# Designing a minibinder for a bacterial HEAT repeat protein

Target, a bacterial HEAT repeat protein: MPDWTPPSTVNLVDLGFMDSRSKLIDLAAFLDRVQRAGQQDDFRVQALKNALALLSLDEPRRAQEVLLSFSDPSLQPIEKATTQGAIGAFKA

Starting minibinder: SSKKLMKYIQKGLAIVIRKYIRENGLDNLDKLKNTPKVKKYAKAFKEILKSKKVKNPVDMLKSYLAQKFDKELAAKLINIFLDLV

Structure prediction before any mutation:
């Protein structure tokens, strides 16, 4: 008979809180440095701020809304493959 | 033409995938392959591959999805799509 254990109740907050806290502090520090440097008008900084507002959603779809907020919503097709990396945010 | 068909596939996948993500989230992306429109685009893409009239069509589609979503998601999406082709 194989060694079987019952499903454990994993406390997701115990596992992930400190990492999430660290990432949030790092993001805040980055935004502070950008503002002190006078670079806050960059569209990528605005994209980060818009994505942060999506964290206020009271529904379990925050991750997909954040991902889509950085994506190019246009349908314009391409005619050849590119090796250029994504910029990581969409400029309207 | 094969170029027109490739544009049709790109646009159609972007629409269907964006709708799927909004309705179902980022979990269970494998179920995207059960969508009738995705199966239709896979059949059309098989014709693109057979025709050999489009240069590097897999790389082109992957590049498109990376632009419309992100690089990591595009890699997952292309693998799901190619399983149907």
């Amino acid at each position: 008979m194989p060694d079987w254990t019952p499903p454990s109740t994993v406390n997701l907050v115990d596992l992930g809180f400190m990492d999430s806290r660290s990432k949030l502090i790092d993001l805040a520090a980055f935004l502070d440095r950008v503002q002190r440097a006078g670079q806050q008008d960059d569209f990528r900084v605005q994209a980060l701020k818009n994505a942060l507002a999506l964290l206020s959603l009271d529904e379990p779809r925050r991750a997909q809304e954040v991902l889509l907020s950085f994506s190019d919503p246009s349908l314009q097709p391409i005619e050849k493959a590119t090796t250029q990396g994504a910029i990581g945010a969409f400029k309207a | 033409s094969s170029k027109k068909l490739m544009k049709y596939i790109q646009k159609g996948l972007a629409i269907v995938i964006r709708k799927y993500i909004r309705e179902n989230g980022l979990d269970n992306l494998d179920k995207l392959k059960n969508t009738p429109k995705v199966k239709k685009y896979a059949k059309a893409f098989k014709e693109i591959l057979k025709s050999k009239k489009v240069k590097n069509p897999v790389d082109m589609l992957k590049s498109y999805l990376a632009q419309k979503f992100d690089k990591e998601l595009a890699a997952k999406l292309i693998n799901i799509f190619l399983d149907l082709v």

The structures and binding effects described here, however plausible, are computed predictions rather than measurements.

## Candidate 1

What's the verdict on L26→I + A66→K + K68→E in the starting binder?

Prediction: Unfavourable, with weaker binding.

The binder's loop residue L26 rests on target A63, Q64 and L67. In binder helix 4, A66 grazes target A86, while K68 forms a salt bridge with target D72 and hydrogen-bonds to S74. The candidate has no reliable bound structure. Placing glutamate beside an aspartate is a plausible cause, but the three substitutions cannot be separated here. The starting design stays.

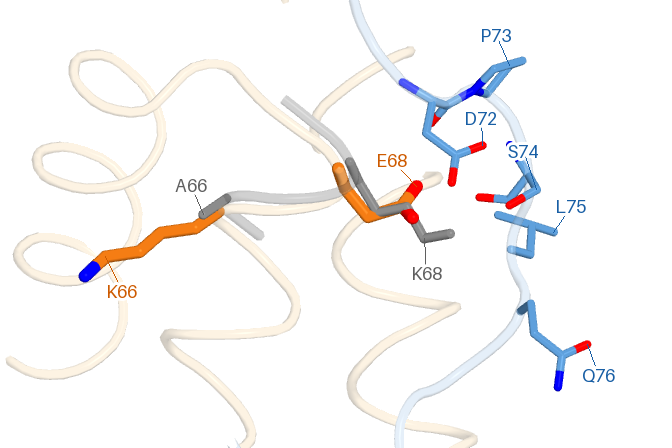
Binder K68→E and A66→K laid onto the earlier pose near target D72 to Q76, with old side chains gray, new ones orange and target residues blue. These views use one predicted model apiece and draw its polar contacts as dashes; the discussion ignores those that don't recur across predictions.

## Candidate 2

Is M60→I an upgrade?

Prediction: Yes, an upgrade.

In binder helix 4, isoleucine lies against target I78, E79 and K80, just as methionine does. Elsewhere, the hydrogen bonds from binder I21 to target Q64 and from binder K68 to the target's Q76 backbone disappear, so the contacts do not explain the gain. A stiffer, branched side chain may simply fit this patch better. This becomes the best design so far, and each later candidate builds on whichever design holds that place.

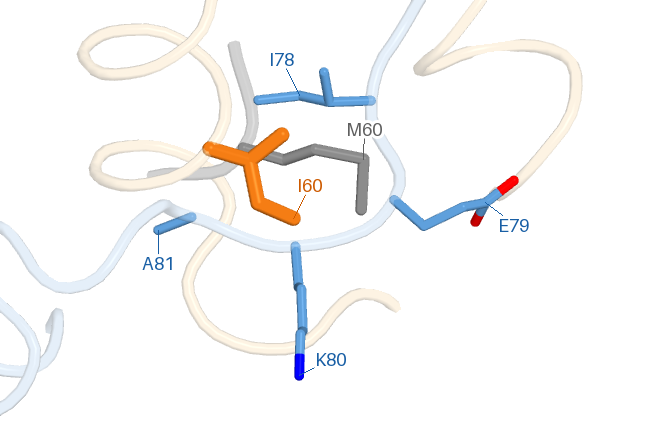
Binder M60→I beside target I78, E79, K80 and A81.

## Candidate 3

If you tried Q10→A in the binder, what outcome for binding would you anticipate?

Prediction: A steep decline.

Q10, in binder helix 1, sits against target P77 and hydrogen-bonds to the backbone of I78. Alanine has neither the reach nor the amide to do this, and no dependable pose emerges. The glutamine probably anchors the target's loop. Q10 is retained.

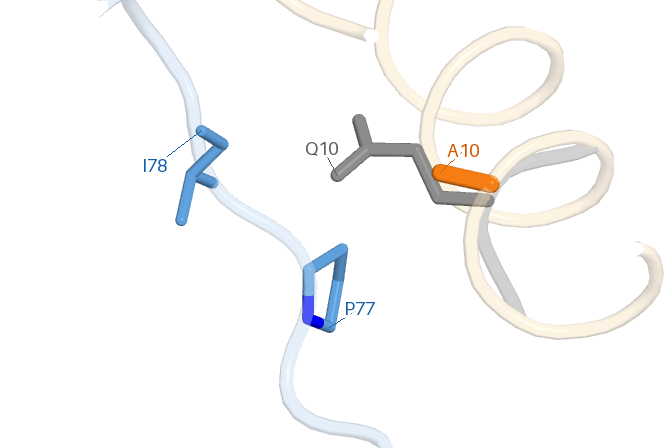
Binder Q10→A laid onto the earlier pose near target P77 and I78.

## Candidate 4

Does Y64→V disrupt the binder's association with the target?

Prediction: Yes, association is severely disrupted.

From binder helix 4, Y64 covers target P77 and I78 and hydrogen-bonds to the L75 backbone. Valine gives up both the broad ring and the hydroxyl, and the binder's placement becomes uncertain. Being hydrophobic is apparently not enough here, and tyrosine stays.

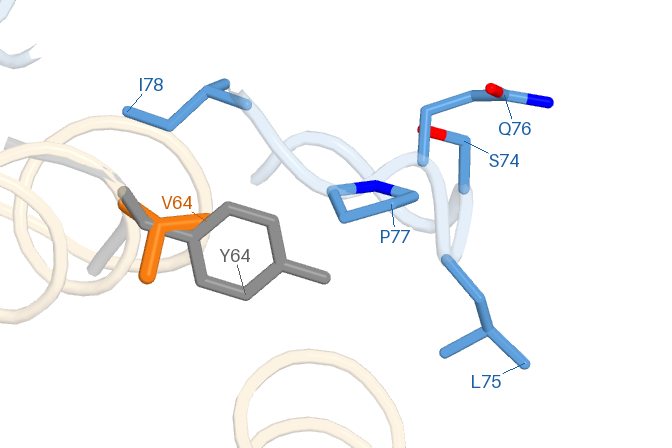
Binder Y64→V beside target S74 to I78.

## Candidate 5

What's the verdict on K7→M + K11→E + I15→T?

Prediction: Neutral. Binding is about the same.

All three lie along binder helix 1. M7 keeps lysine's contact with target P77 but loses its salt bridge to E79. E11 still leans on target L75 and P77 despite the reversed charge, and the smaller T15 almost lets go of L75, which binder Y64 now packs against. This stretch seems tolerant, although opposing effects could be cancelling. None of the three is kept.

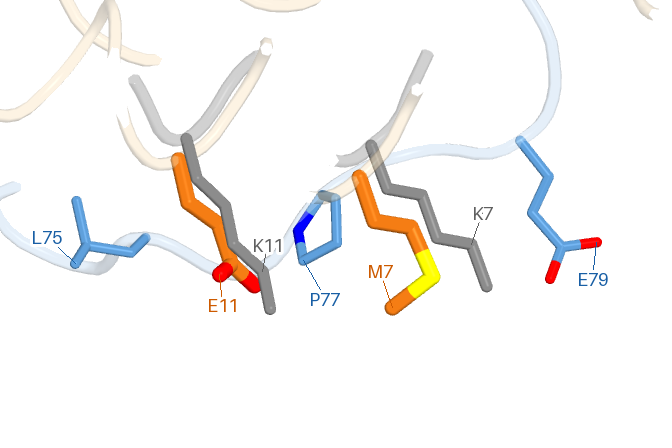
Binder K11→E and K7→M near target L75, P77 and E79.

## Candidate 6

Is K68→E on its own an upgrade?

Prediction: No, a major downgrade.

The binder's lysine pairs with target D72 and hydrogen-bonds to both the side chain and backbone of S74. With glutamate, no trustworthy complex is found. Attraction to D72 presumably turns into repulsion, which may also have hurt candidate 1. The substitution is dropped.

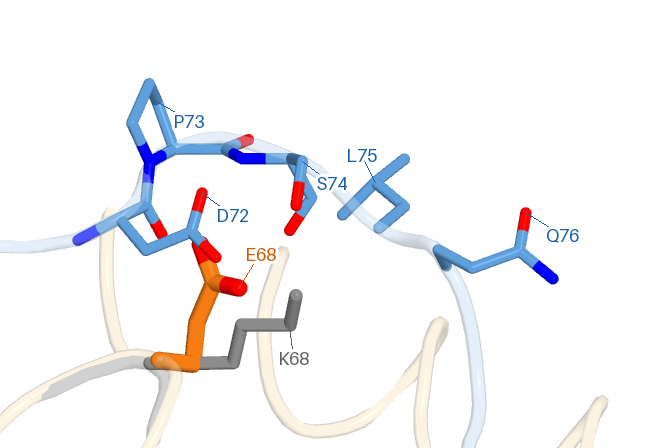
Binder K68→E laid onto the earlier pose near target D72 to Q76.

## Candidate 7

What would you expect I21→L to do to binding?

Prediction: An improvement.

In binder helix 1, I21 packs against target Q64 and L68. Leucine trades that packing for a backbone hydrogen bond to Q64. Binder R18 also gains hydrogen bonds to the backbone of target P73 and S74, and binder Q67 makes a backbone-to-backbone bond with target D72. Leucine suits helices better than isoleucine and may let the whole binder settle more favourably. L21 joins I60 in the best design so far.

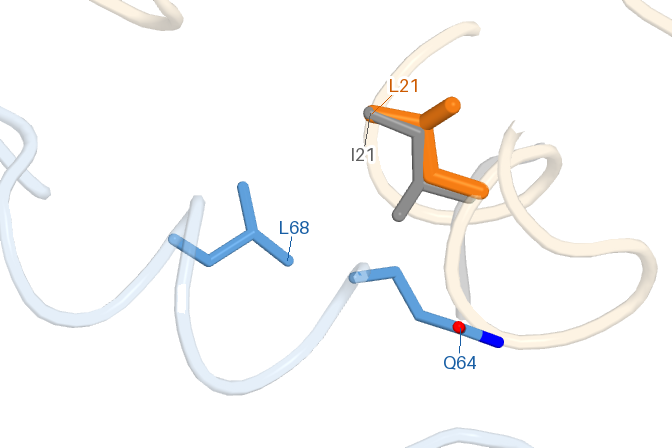
Binder I21→L beside target Q64 and L68.

## Candidate 8

Does Y64→F disrupt the binder's association with the target?

Prediction: Yes, association is weakened.

The binder's phenylalanine still covers target P77 and I78, but loses the hydrogen bond to the L75 backbone and the packing on that residue. Since only a hydroxyl is removed, that group appears to matter. The ring probably helps too, because this candidate keeps a defined pose where valine does not. Y64 remains.

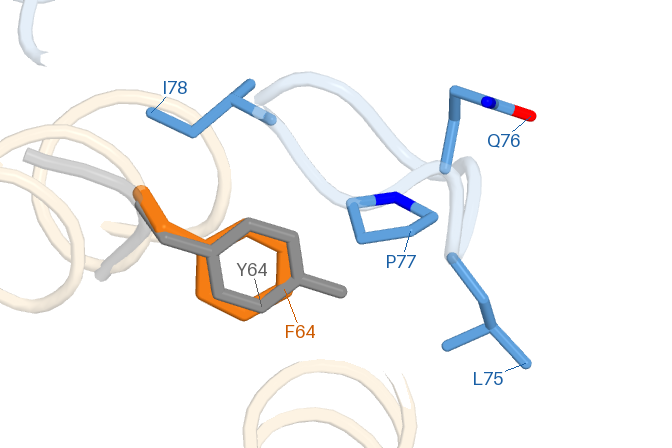
Binder Y64→F beside target L75 to I78.

## Candidate 9

What's the verdict on Q10→N + K11→L + Q67→M?

Prediction: Very unfavourable, with much weaker binding.

Binder Q10 bonds to the target's I78 backbone, and binder K11 lies on target L75 and P77. Q67, in binder helix 4, hydrogen-bonds to target Q84 and, through its backbone, to D72. The candidate cannot be placed reliably. The shorter asparagine may fall short of I78, and methionine lacks an amide, but neither can be singled out. All three are discarded.

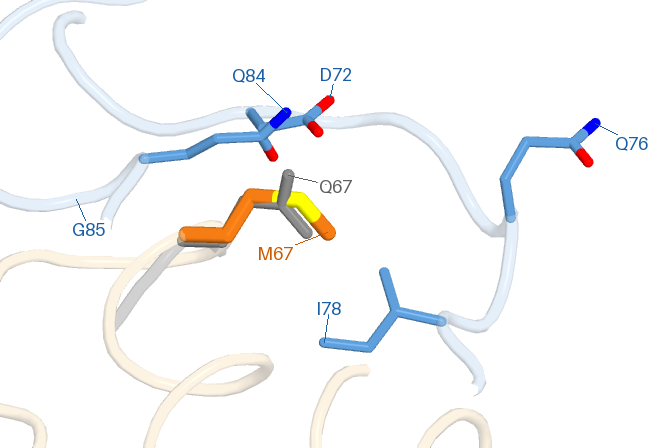
Binder Q67→M near target D72, Q76, I78, Q84 and G85.

## Candidate 10

Is D59→S an upgrade?

Prediction: No, more of a sidegrade.

Position 59 of binder helix 4 only brushes target A81, whether it holds aspartate or serine. Removing a charge at the rim seems to matter little. The best design so far is unchanged.

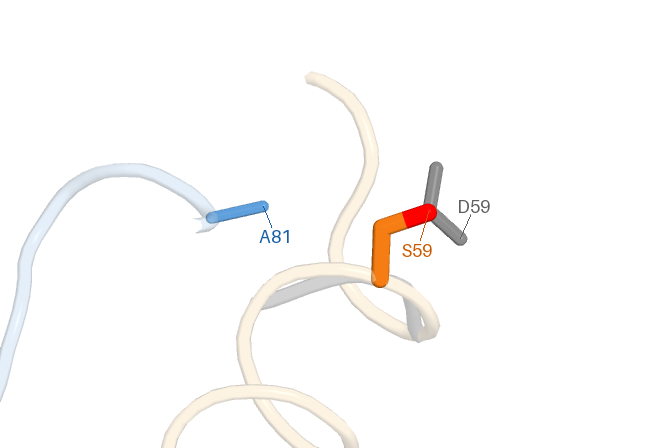
Binder D59→S beside target A81.

## Candidate 11

If you tried Q10→A + R18→L + Y64→F, what outcome for binding would you anticipate?

Prediction: A sharp decline.

Each substitution removes a binder group that bonds to the target's backbone: Q10 to I78, R18 to D72, P73 and S74, and Y64 to L75. No convincing pose remains. Q10→A and Y64→F each fare poorly alone, so this says little about R18→L. The set is rejected.

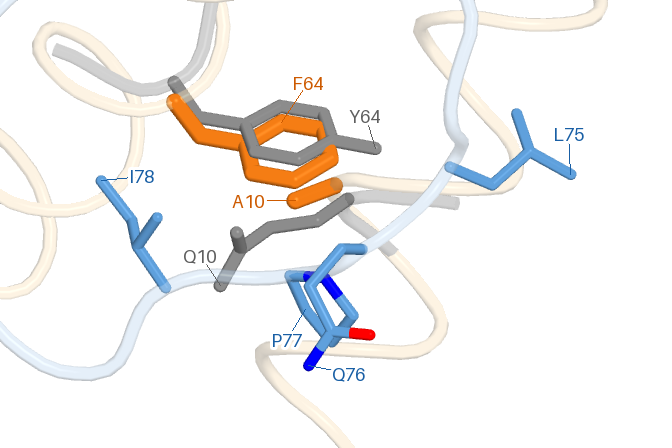
Binder Y64→F and Q10→A laid onto the earlier pose near target L75 to I78.

## Candidate 12

Does K7→L + D59→S + K68→L disrupt the binder's association with the target?

Prediction: No, association is promoted.

Binder L7 keeps the contact with target P77 without the salt bridge to E79, and binder S59 still skims target A81. Binder L68 gives up lysine's bonds to target D72, S74 and Q76, while keeping its packing on L75 and its backbone bond to S71. Binder K11 and I15 lose their packing on target L75. Binder R18 leaves the target's D72 backbone, bonds to S71 and packs on target L68.

D59→S is neutral alone, which points towards the leucines without showing which matters. Evidently binder position 68 can do without a positive charge, so glutamate's problem is more likely its negative one. All three substitutions are carried forward.

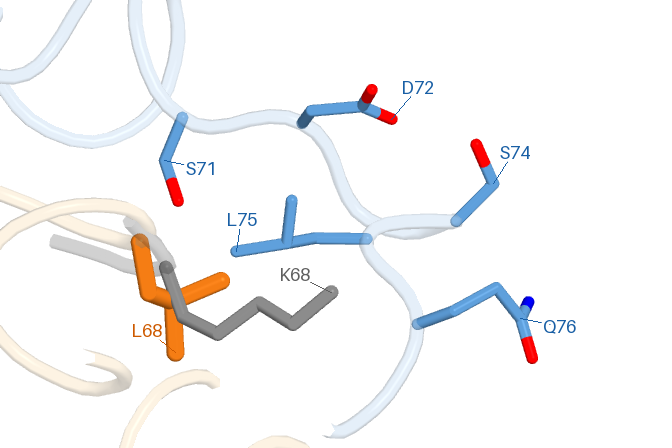
Binder K68→L near target S71, D72, S74, L75 and Q76.

## Candidate 13

What's the verdict on S59→M + Q67→N + L68→N?

Prediction: Strongly unfavourable, with far weaker binding.

Binder M59 hardly reaches target A81. Binder Q67 now bonds to the backbone of target Q84 and G85, and the shorter asparagine loses that hold. Binder N68 keeps the backbone bond to target S71 but no longer packs on L75. Binder R18 and F69 also loosen around target S71, although binder L26 gains contact with target L67. The asparagines are the likelier culprits, and nothing is kept.

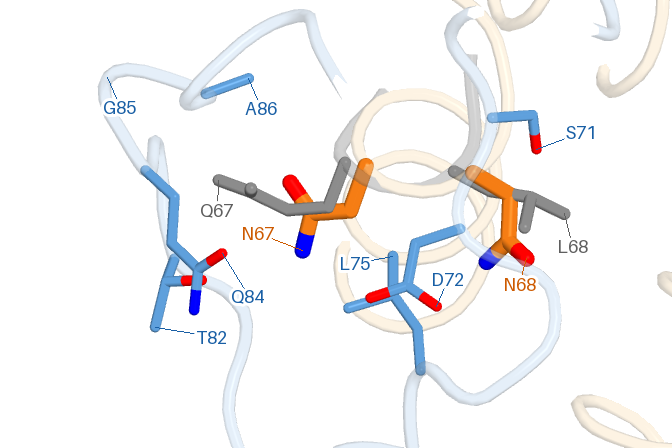
Binder Q67→N and L68→N near target S71, D72, L75, T82 and Q84 to A86.

## Candidate 14

Is L21→S an upgrade?

Prediction: No, a severe downgrade.

In the best design so far, binder L21 makes only glancing contact with target Q64, L67 and L68, yet serine leaves the pose unresolved. Such light contacts do not account for the drop. Leucine may support the binder's own helix or shield the nearby hydrophobic patch, and it stays.

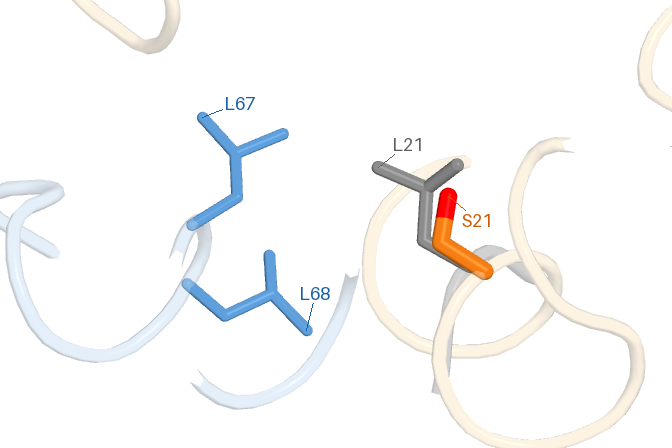
Binder L21→S beside target L67 and L68.

## Candidate 15

What outcome for binding would you anticipate from K71→W?

Prediction: Essentially no change.

K71, in binder helix 5, just grazes target G85. Tryptophan packs against it, and binder L26 picks up contact with target L67. Extra bulk at this edge appears to bring no net benefit, so lysine is retained.

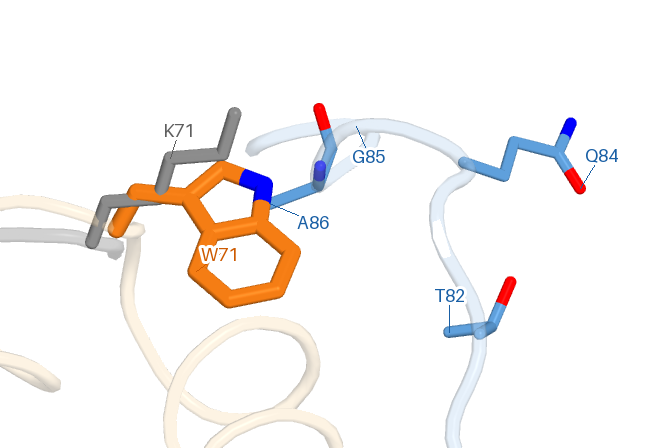
Binder K71→W near target T82, Q84, G85 and A86.

## Candidate 16

Does R18→E disrupt the binder's association with the target?

Prediction: Yes, association is badly disrupted.

From binder helix 1, R18 lies on target L68 and P73 and bonds to the side chain and backbone of S71. Glutamate keeps only the L68 contact, and binder F69 also slips off target S71. A shorter, acidic side chain cannot donate arginine's hydrogen bonds and may be repelled by target D72. R18 stays.

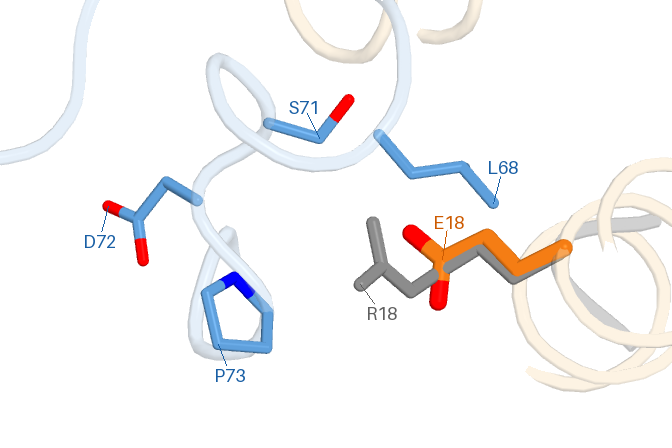
Binder R18→E near target L68, S71, D72 and P73.

## Candidate 17

What's the verdict on L21→Y + I60→M + S63→L?

Prediction: Highly unfavourable, with much weaker binding.

Tyrosine adds bulk to the binder near target Q64, L67 and L68. Methionine undoes candidate 2, replacing the isoleucine that spans target I78 to A81. In binder helix 4, S63 touches target A81 and bonds to the T82 backbone, which leucine's side chain cannot do. The complex has no dependable structure, and any of the three could contribute. None is adopted.

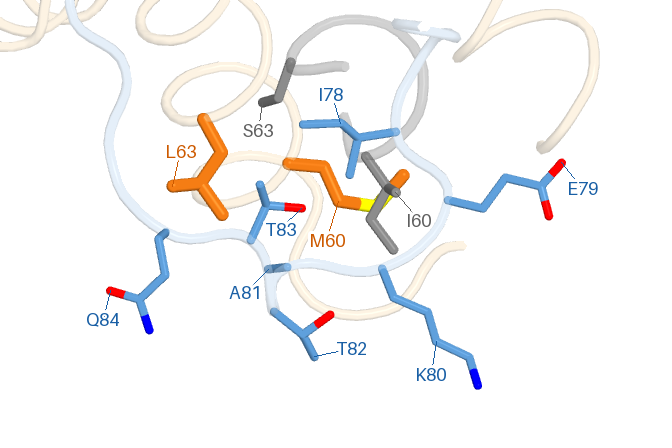
Binder I60→M and S63→L near target I78 to Q84.

## Candidate 18

Is L21→S + N24→T + G25→Y an upgrade?

Prediction: No, a large downgrade.

These binder positions, at the end of helix 1 and the start of the next loop, all lightly touch target Q64. The candidate yields no clear pose. L21→S is enough to cause that alone, so we learn only that the other two do not rescue it. The set is dropped.

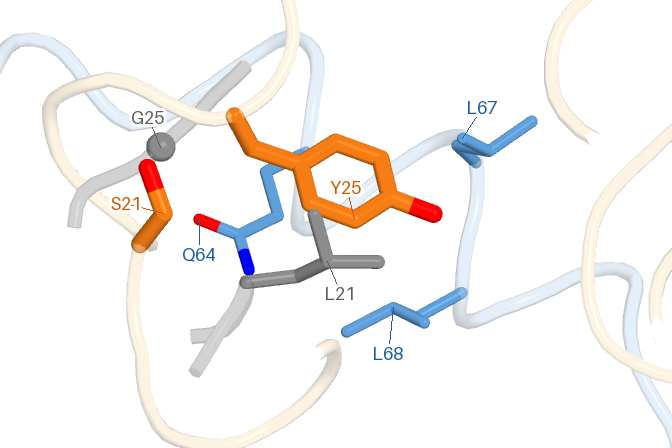
Binder L21→S and G25→Y near target Q64, L67 and L68.

## Candidate 19

If you tried R18→L + S63→Q + Q67→Y, what outcome for binding would you anticipate?

Prediction: A heavy decline.

Binder Q63 keeps the bond to the target's T82 backbone and extends its packing to I78 and T82. Binder Y67 packs on target I78, G85 and A86 and bonds to T82 and the Q84 backbone. Binder L18, however, loses the bonds to target S71 and scarcely touches L68 or P73. Losing arginine is a plausible cause, given candidate 16, though it is not isolated here. The candidate is set aside despite its added contacts.

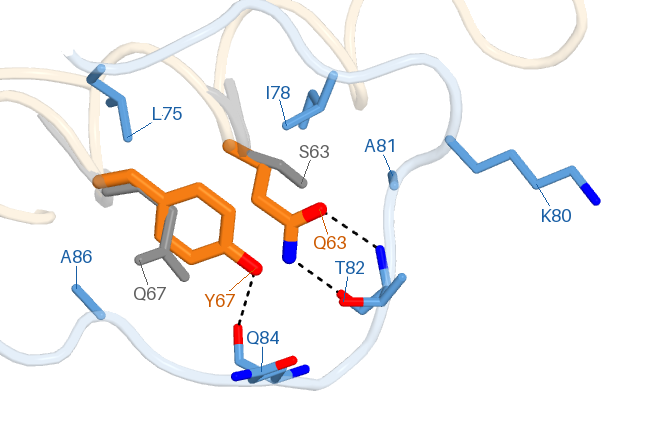
Binder Q67→Y and S63→Q near target L75, I78, K80, A81, T82, Q84 and A86.

## The best design overall

Candidate 12 comes out on top, carrying K7→L + I21→L + D59→S + M60→I + K68→L. It is predicted to bind far better than the starting design, and its interface is modelled with confidence.

Final minibinder: SSKKLMLYIQKGLAIVIRKYLRENGLDNLDKLKNTPKVKKYAKAFKEILKSKKVKNPVSILKSYLAQLFDKELAAKLINIFLDLV

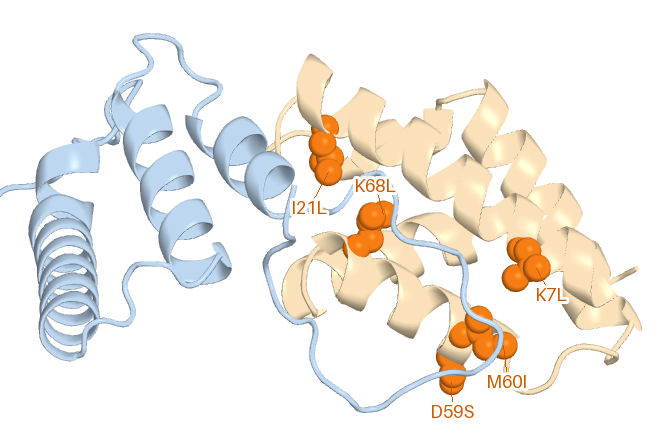
The final complex, with the target pale blue, the binder pale orange and the side chains that differ from the start as orange spheres.

## What this target wants

The predictions favour a binder that hydrogen-bonds to the backbone of the target's long loop. The clearest cases are binder Q10 to target I78, binder R18 to target S71, and binder Y64 to target L75, with the tyrosine ring lying over P77 and I78. Binder S63 and Q67 extend this hold to target T82, Q84 and G85, though neither is tested alone.

Around these anchors, the predictions favour aliphatic side chains: isoleucine at binder position 60, leucine at 21 and, as part of a combination, leucines at 7 and 68. Binder R22 pairs with target E65, while binder L26, F69 and L73 cover the target's helix from A63 to L67, but their individual worth is untested. Binder positions 59 and 71 tolerate some change, as 11 and 15 appear to.

The predictions argue against acidic residues at binder positions 18 and 68, near target D72, and against shrinking Q10, removing the Y64 hydroxyl or placing serine at 21. They also suggest that added bulk and extra contacts are no substitute for keeping the anchoring hydrogen bonds.